The target is a CDI immunity protein domain-containing protein from Pasteurellaceae: MYTQNSIPLYTAKGEDSRSPLNFFYGGTGGLDEPEFSIKSYFNIVYYEGDFLKAIYSVLVEKDGLCEEGADCYYPDMNSPFPEDHFEGVRFEIGGLCDPRYQIHVSEEICFMYFKKACERFLELHPEKEYAEFIYDILNNWEPSNMK

The starting design is a 90-residue minibinder: GKRRYTAEEIIEAAKINNPLYEKIRKNPKLMELFQKVVDAMNNNPDDEAAIEKAASAFRKEVIRYSGDKLNALKVVKKILRAAYYLIFLN

Co-folded model of the target and the binder:
Amino acid sequence: MYTQNSIPLYTAKGEDSRSPLNFFYGGTGGLDEPEFSIKSYFNIVYYEGDFLKAIYSVLVEKDGLCEEGADCYYPDMNSPFPEDHFEGVRFEIGGLCDPRYQIHVSEEICFMYFKKACERFLELHPEKEYAEFIYDILNNWEPSNMK
Amino acid sequence: GKRRYTAEEIIEAAKINNPLYEKIRKNPKLMELFQKVVDAMNNNPDDEAAIEKAASAFRKEVIRYSGDKLNALKVVKKILRAAYYLIFLN
């Protein structure tokens, strides 16, 4: 179907990840809001041009995609570090592993947020190529069998 | 417990299965930049701005060296997590 080399490219709309016209510009609250890390992640990866690569890496490869200071990734149970042995999927802002900027969600909740982000992406980018890529992934999504 | 780690000790402990990790370990300039991150963490643990400035310089140079932004960010993230765990959480 798709590989990392066949993922469509796009040009981000808006000025940067902090613009009120950006992807999830309406992120409310500060660091105390549970969704802050998730909204910030999507805004950053969208602005960097990597949103569709994130969709593939997180939902298909079950790997994750990290930007400078914004990360979404799965546990690594083979890691020598216990903090990598978590449940679910981690969203993290700041890049320095500070627990204050981390949220863990189930794969199902992660998928729900990715679906919402994809709906927003298609509002900004209504081209058929993007809809075909996105719906091919969303319609075939299954949770991983992570142990 | 409280032990000061060198950049060499930390990167060795990270044991990242990625060719870029091996290249970083053998590159004196990249290891010098990572040592500056480690020094900031050891010497000025409450100065988050200084730590982030050092981490940013290391991150940018690995990206430039690698030519593959997303792979570089992934590898650097794992290296920085190893540093954080060993210096602050261990």
């Amino acid at each position: 179907m798709y590989t990392q080399n066949s993922i469509p490219l796009y040009t981000a709309k808006g000025e940067d990840s902090r613009s009120p016209l950006n992807f999830f510009y309406g992120g409310t609250g500060g660091l105390d809001e549970p969704e802050f890390s998730i909204k910030s992640y999507f805004n950053i990866v969208y602005y960097e041009g990597d949103f569709l690569k994130a969709i593939y890496s997180v939902l298909v490869e079950k790997d994750g995609l990290c930007e400078e200071g914004a990360d979404c990734y799965y546990p690594d149970m083979n890691s020598p570090f216990p903090e990598d042995h978590f449940e679910g999927v981690r969203f993290e802002i700041g890049g320095l592993c500070d627990p204050r900027y981390q949220i863990h969600v189930s794969e199902e909740i992660c998928f729900m947020y990715f679906k919402k982000a994809c709906e927003r992406f298609l509002e900004l980018h209504p081209e058929k190529e993007y809809a075909e890529f996105i719906y091919d992934i969303l319609n075939n999504w299954e949770p991983s069998n992570m142990k | 417990g409280k032990r000061r780690y060198t950049a060499e000790e930390i990167i060795e402990a990270a044991k990242i299965n990625n060719p870029l990790y091996e290249k970083i370990r053998k590159n004196p300039k990249l290891m010098e930049l990572f040592q500056k991150v480690v020094d900031a963490m050891n010497n000025n643990p409450d100065d988050e701005a200084a730590i982030e400035k050092a981490a940013s310089a290391f991150r940018k140079e690995v990206i430039r060296y690698s030519g593959d932004k997303l792979n570089a960010l992934k590898v650097v993230k794992k290296i920085l997590r190893a540093a954080y765990y060993l210096i602050f959480l261990n």

The site on the target is rich in acidic residues, including Glu48, Asp50, Asp63, Glu67, Glu68, Asp71, Glu83 and Asp84. Among them lie Leu65, Tyr73 and the loop residues Phe81, Leu96 and Cys97, which offer nonpolar surface. The binder meets this site mainly with helix 5, helped by helix 4. All structures and outcomes here come from a computer model, with no laboratory measurement behind them. Edits are always to the binder, and each candidate is compared with the current lead, initially the starting design.

What does Ser56Lys/Lys60Arg/Phe88Ile do?

It gives a predicted gain and becomes the current lead. On helix 4, Lys56 now grazes target Glu68, while position 60 gives up a similarly faint touch. Position 88 has no steady contact before or after. Elsewhere, binder Tyr85 gains packing on target Glu83 and Asp84 and a hydrogen bond to Asp84, which loses its salt bridge to binder Arg81. The benefit may be indirect, and no single edit can claim it.

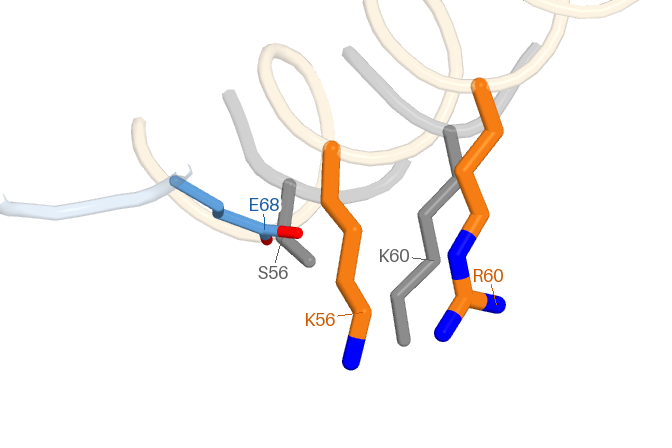
Lys60Arg and Ser56Lys near target Glu68, with old side chains gray, new ones orange and target residues blue. The close-ups each come from a single predicted structure, whose polar contacts are dashed; the description keeps to bonds found in a majority of the models.

How does Lys74Asn/Arg81Trp/Tyr84Trp fare?

It is far less likely to bind, by the model, which cannot place it reliably. In the current lead, Lys74 pairs with target Asp63, Arg81 pairs with target Asp71 and rests on target Tyr73 and Cys97, and Tyr84 lies against target Leu96 and Cys97. Removing two positive charges while adding bulky rings plausibly suits this acidic surface poorly.

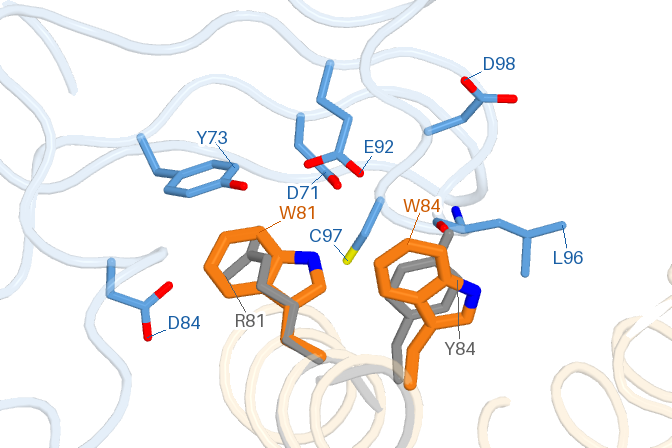
Arg81Trp and Tyr84Trp, laid onto the earlier pose, near target Asp71, Tyr73, Leu96 and Cys97.

What about Ala13Asp/Leu86Gln?

The predicted loss is large, and no dependable pose emerges. Leu86 on helix 5 had covered target Phe81, with Ala13 on helix 1 brushing target Pro80 and Phe81. A charge and a polar amide are probably poor neighbors for those nonpolar rings.

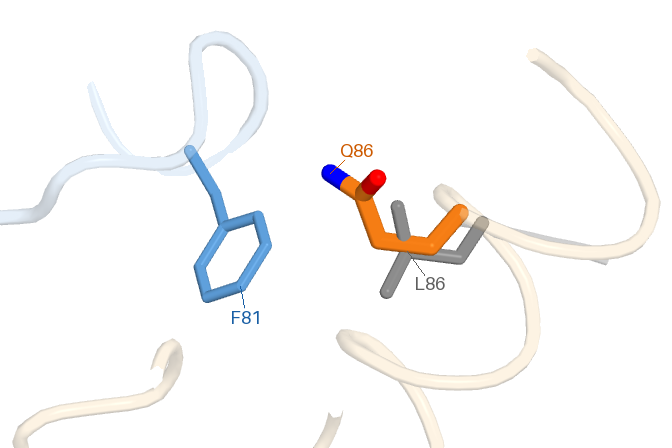
Leu86Gln beside target Phe81.

And Ala14Asn/Leu89Phe?

Predicted binding falls steeply, leaving the pose uncertain. Ala14 had lightly touched target Pro80 and Phe81, and Leu89 had leaned on target Glu83. Both replacements are larger, so crowding at this edge is one possible cause.

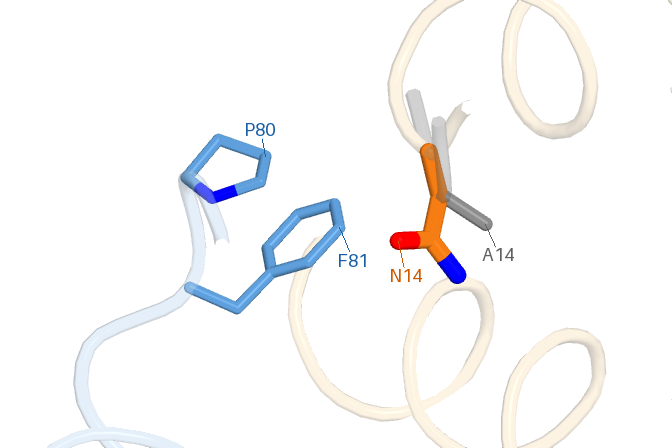
Ala14Asn near target Pro80 and Phe81.

What follows from Ile51Lys/Tyr84Val?

This candidate is more likely to bind, by the model, and takes over as the current lead. Val84 packs against target Leu96 and Cys97 as tyrosine did, so a compact nonpolar side chain seems sufficient. Position 51 on helix 4 still only skims target Leu96. Binder Tyr85 adds a hydrogen bond to target Arg90, while binder Leu89 leaves target Glu83. Either edit could be responsible.

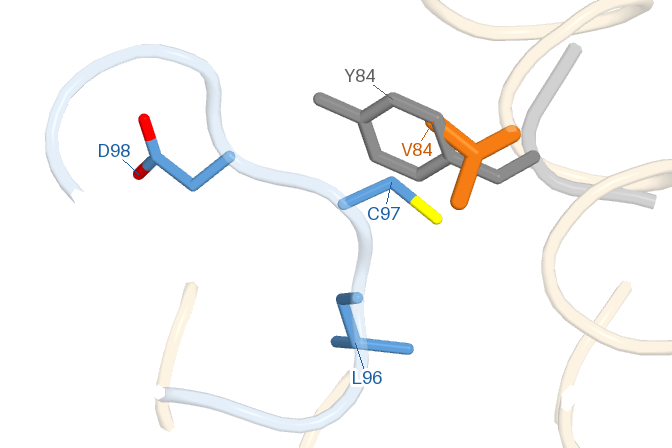
Tyr84Val beside target Leu96, Cys97 and Asp98.

Where does Lys77Gln/Ala82Leu lead?

It leads to a large predicted loss. Lys77 on helix 5 had formed salt bridges with target Asp71 and Glu92, whereas neutral glutamine makes hydrogen bonds to target Asp71 and the Gly95 backbone. Leu82 still meets target Phe81, but binder Tyr85 loses its hydrogen bonds to target Asp84 and Arg90. The missing charge, the extra bulk or both may be to blame.

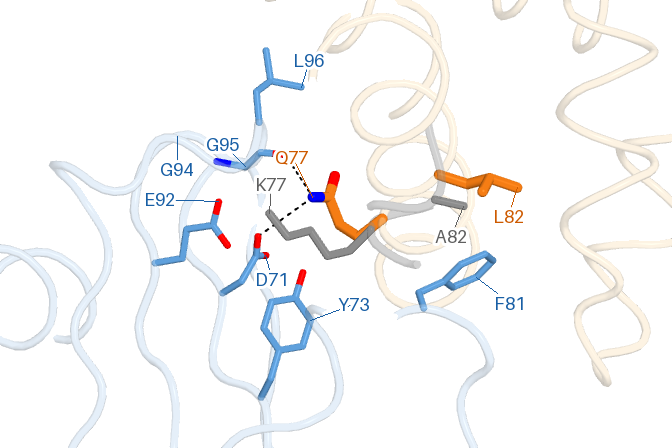
Lys77Gln and Ala82Leu with target Asp71, Phe81, Glu92 and Gly95.

What happens with Lys56Arg/Arg59Gln?

The model makes binding much less likely, and the binder docks differently. Arg59 had formed a salt bridge with target Glu68, which Lys56 grazed. Now both helix 4 positions lie on target Phe81, and Arg56 pairs with target Glu83. These contacts belong to another arrangement, so they are not additions to the old interface.

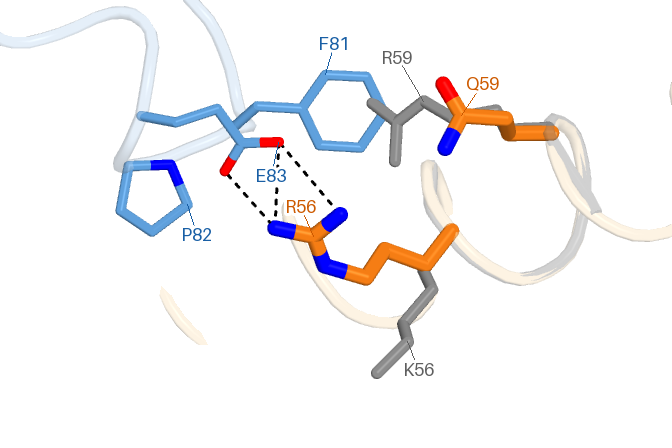
Lys56Arg and Arg59Gln, with the old binder laid onto the new pose, near target Phe81, Pro82 and Glu83.

How about Ile10Val/Arg59Val?

The result is a predicted gain, and both edits pass into the current lead. Position 10 on helix 1 has no steady target contact either way. Val59 gives up the salt bridge and hardly reaches target Glu68. Binder Lys77, however, now packs on that residue and hydrogen-bonds to the backbone of target Glu67 and Glu68, releasing target Glu92. A shorter side chain at 59 may let this loop settle against helix 5. The arginine was evidently dispensable.

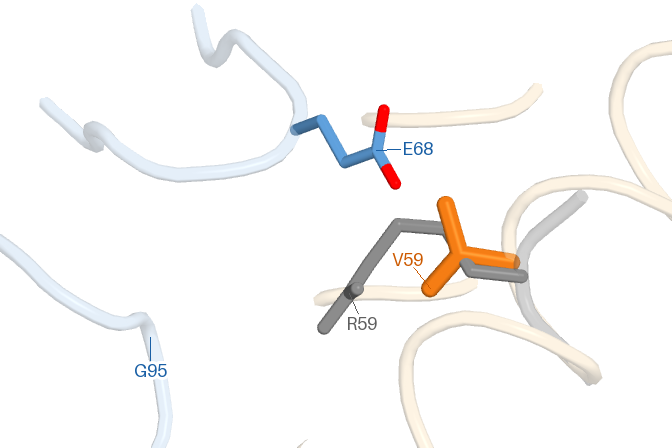
Arg59Val near target Glu68 and Gly95.

What is the effect of Leu73Ile/Lys77Tyr?

It is far less likely to bind, by the model. Ile73 keeps leucine's contacts with target Cys66, Glu67 and Glu68. Tyr77 still touches target Glu68 and Asp71, but trades the Asp71 salt bridge and both backbone hydrogen bonds for one to the backbone of target Gly69. The contacts point toward the lost lysine, although isoleucine's different shape may also matter.

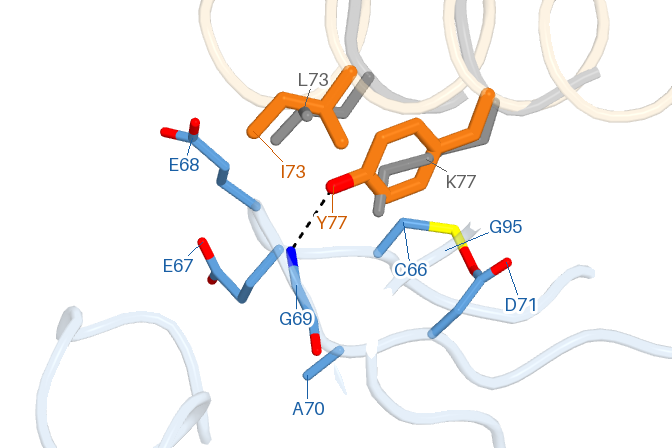
Lys77Tyr and Leu73Ile along target residues Cys66 to Asp71.

What comes of Glu8Lys/Asn42Gln/Ile87Thr?

The prediction is essentially unchanged, and the current lead stays. These positions, on helices 1, 3 and 5, make no steady target contact before or after. Positive charge added away from the interface brings no evident benefit here.

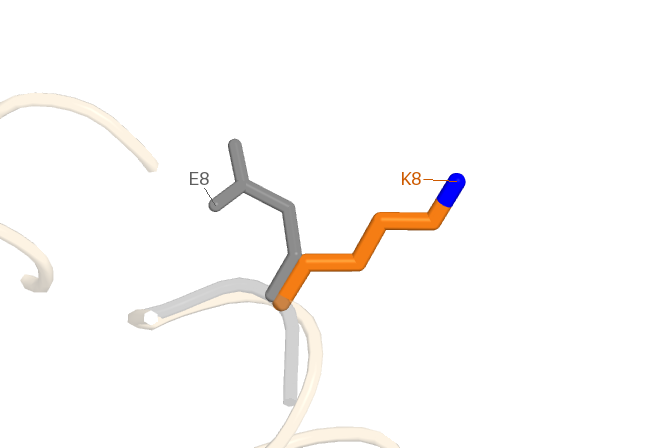
Glu8Lys, with no target residue close enough to draw.

How does the model judge Leu73Val/Arg81Gly?

It predicts a large loss and finds no trustworthy pose. Leu73 had lain along target Cys66 to Glu68, while Arg81 packed on target Tyr73 and Cys97 and, in the current lead, paired with target Asp84. Valine has less reach, and glycine removes the side chain altogether and tends to weaken helices.

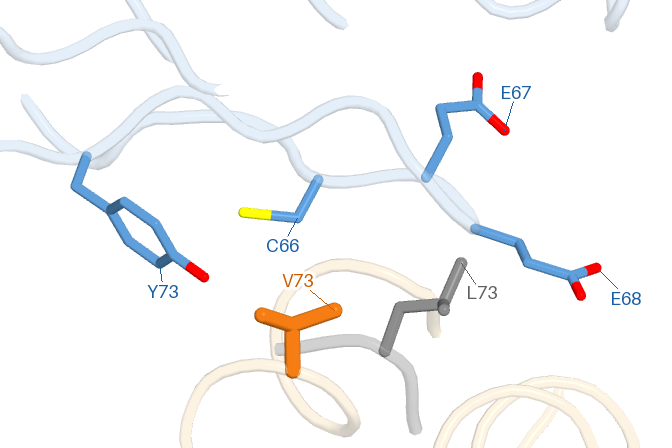
Leu73Val near target Cys66, Glu67, Glu68 and Tyr73.

What does Lys56Tyr/Leu70Phe/Arg81Gln bring?

It brings a predicted loss. Tyr56 just brushes target Glu68, as lysine did, and Phe70 keeps leucine's packing on target Asp50 and Leu65. Gln81 retains target Tyr73 but loses target Cys97 and the Asp84 salt bridge. Arginine's length and charge are the likeliest missing ingredients, though the edit is not tested alone.

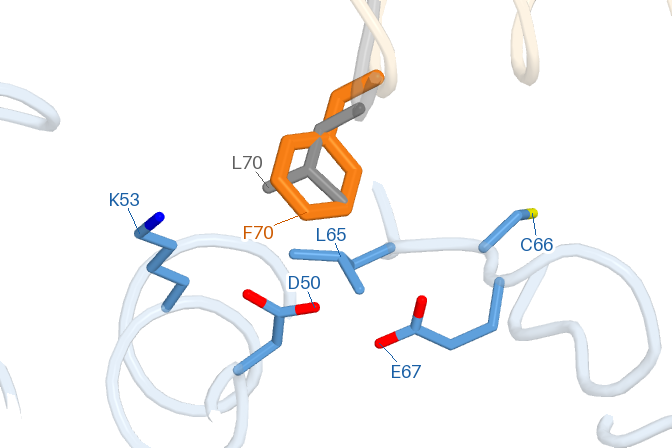
Leu70Phe near target Asp50, Lys53 and Leu65.

And with Ala13Ile/Ala55Trp/Leu86Trp?

Binding becomes much less likely in the model. Ile13 packs on target Phe81 and Trp55, on helix 4, on target Leu96, where the alanines made only glancing contact. Yet Trp86 scarcely meets target Phe81, binder Val84 leaves target Leu96, and binder Tyr85 loses its hydrogen bond to target Asp84. Added bulk seems to displace existing contacts.

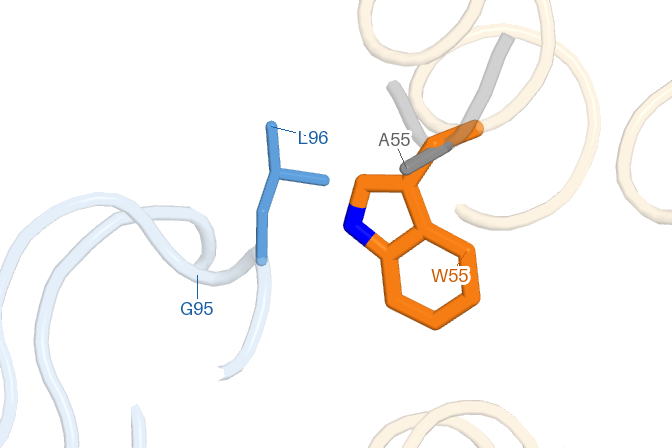
Ala55Trp beside target Gly95 and Leu96.

What about Lys69Arg/Leu73Glu/Val84Ala?

A large predicted loss follows, with no reliable placement. Lys69 on helix 5 had bridged target Glu48, Asp50 and Glu67, and arginine keeps that charge. Glu73, however, would put an acid beside target Glu67 and Glu68, and Ala84 offers target Leu96 and Cys97 less surface. Repulsion is a reasonable suspect.

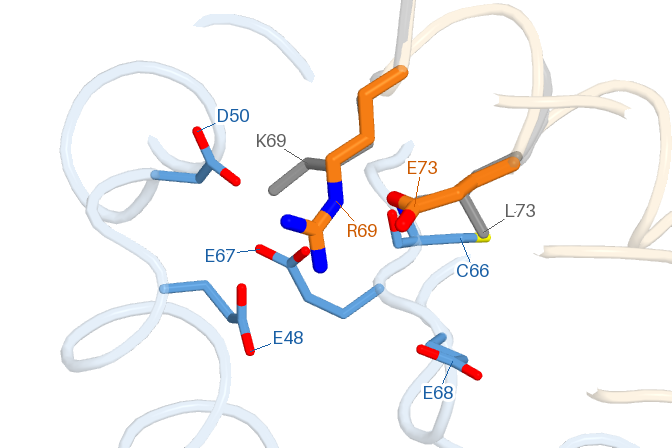
Leu73Glu and Lys69Arg, laid onto the earlier pose, near target Glu48, Asp50, Glu67 and Glu68.

How does Lys56Tyr/Arg81Phe turn out?

By the model it is far less likely to bind, and its pose is unresolved. Lys56 had only a faint contact with target Glu68. Phe81 on the binder might cover target Tyr73 and Cys97, but cannot replace arginine's salt bridge to target Asp84. Tyr56 also appeared alongside Gln81 with a milder loss, which hints that the rigid ring at 81 fits poorly.

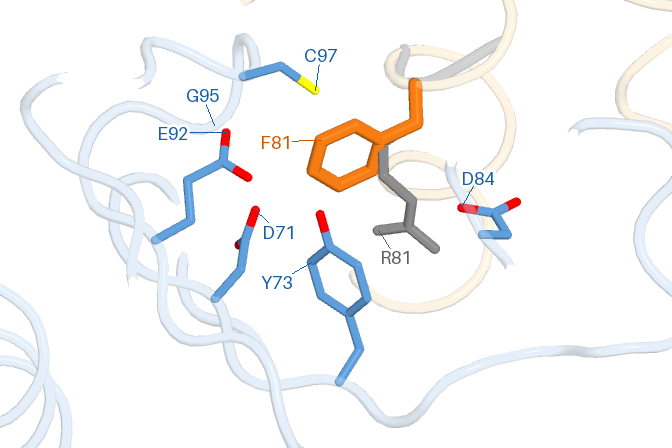
Arg81Phe, laid onto the earlier pose, near target Asp71, Tyr73, Asp84 and Cys97.

What does Asn18Asp/Ala49Phe do?

Predicted binding stays about level, so the current lead is kept. Neither loop position 18 nor position 49 on helix 4 has a steady target contact in either design, which may explain why a new charge and a large ring are tolerated.

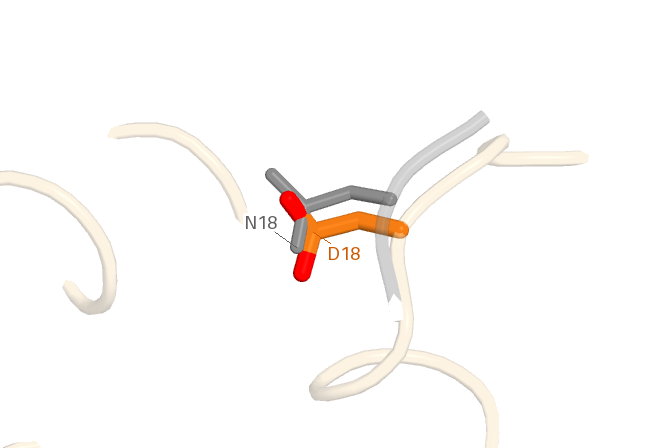
Asn18Asp, with no target residue near enough to show.

What happens with Tyr21Ser/Glu32Gly/Val84Arg?

This candidate is less likely to bind, by the model. Arg84 gains a salt bridge to target Glu83 and touches target Pro99, but abandons valine's packing on target Leu96 and Cys97. Binder Tyr85 also stops packing on target Asp84. The new ion pair may be a poor trade for nonpolar contact. Positions 21 and 32, on helices 2 and 3, have no steady target contact but could affect the fold.

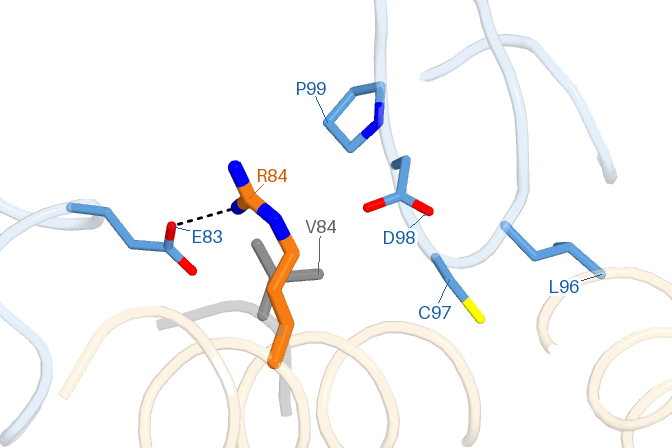
Val84Arg with target Glu83, Leu96, Cys97 and Pro99.

Where does Leu73Met/Arg81Val leave the design?

The model predicts a severe loss and cannot settle on a pose. Methionine is a more flexible substitute for the leucine along target Cys66 to Glu68. Valine lacks both the reach that arginine used on target Tyr73 and Cys97 and its charge for target Asp84, which is probably the larger disruption.

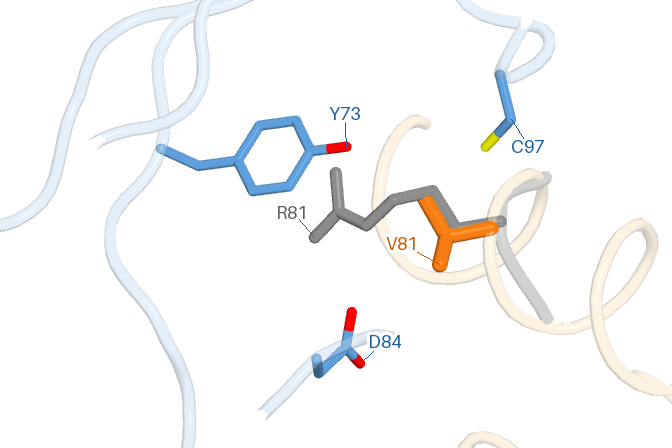
Arg81Val, laid onto the earlier pose, near target Tyr73, Asp84 and Cys97.

How does Leu73Tyr/Ala82Phe fare?

It is much less likely to bind, by the model, with no convincing pose. Leu73 had fitted against target Cys66 to Glu68, and Ala82 against target Phe81. Aromatic rings at these two positions may hold helix 5 away from the surface.

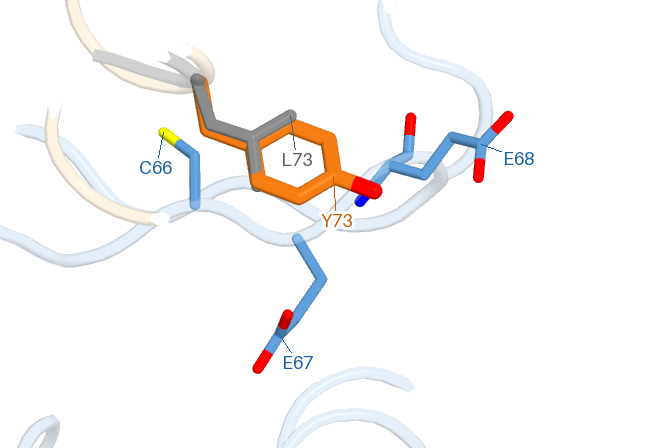
Leu73Tyr, laid onto the earlier pose, near target Cys66, Glu67 and Glu68.

The best design overall carries Ile10Val/Ile51Lys/Ser56Lys/Arg59Val/Lys60Arg/Tyr84Val/Phe88Ile. It is far more likely to bind than the start, by the model, and its interface is predicted with confidence: GKRRYTAEEVIEAAKINNPLYEKIRKNPKLMELFQKVVDAMNNNPDDEAAKEKAAKAFVREVIRYSGDKLNALKVVKKILRAAVYLIILN

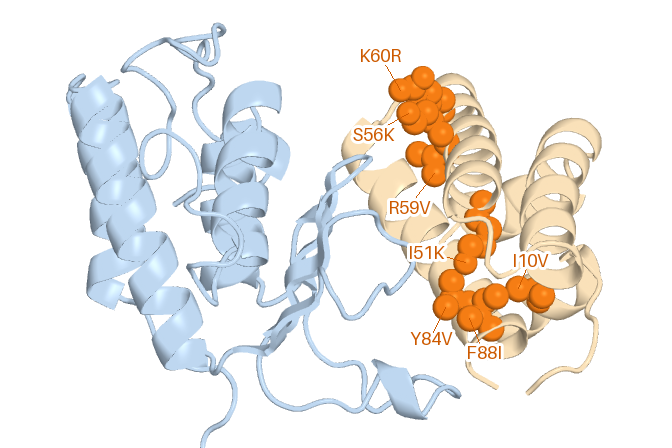
The final complex, with the target pale blue, the binder pale orange and side chains that differ from the start as orange spheres.

What does this target want from a binder?

The predictions favor a helix that places positive side chains against the target's acids. On helix 5, Lys69 pairs with target Glu48, Asp50 and Glu67, Lys74 with target Asp63, Lys77 with target Asp71, and Arg81 with target Asp84. Arg60 on helix 4 adds a salt bridge to target Glu68.

Between the charges, the model favors small or medium nonpolar side chains: Leu70 on target Leu65, Leu73 along target Cys66 to Glu68, Ala82 and Leu86 on target Phe81, and Val84 on target Leu96 and Cys97. Binder Tyr85 combines packing on target Phe81 with hydrogen bonds to target Asp84 and Arg90.

The predictions argue against neutralizing binder Lys77 or Arg81, replacing Leu73, enlarging Ala82, and putting polar or bulky groups around target Phe81. Because edits always came in groups, these are patterns across candidates, and the share of any one residue remains uncertain.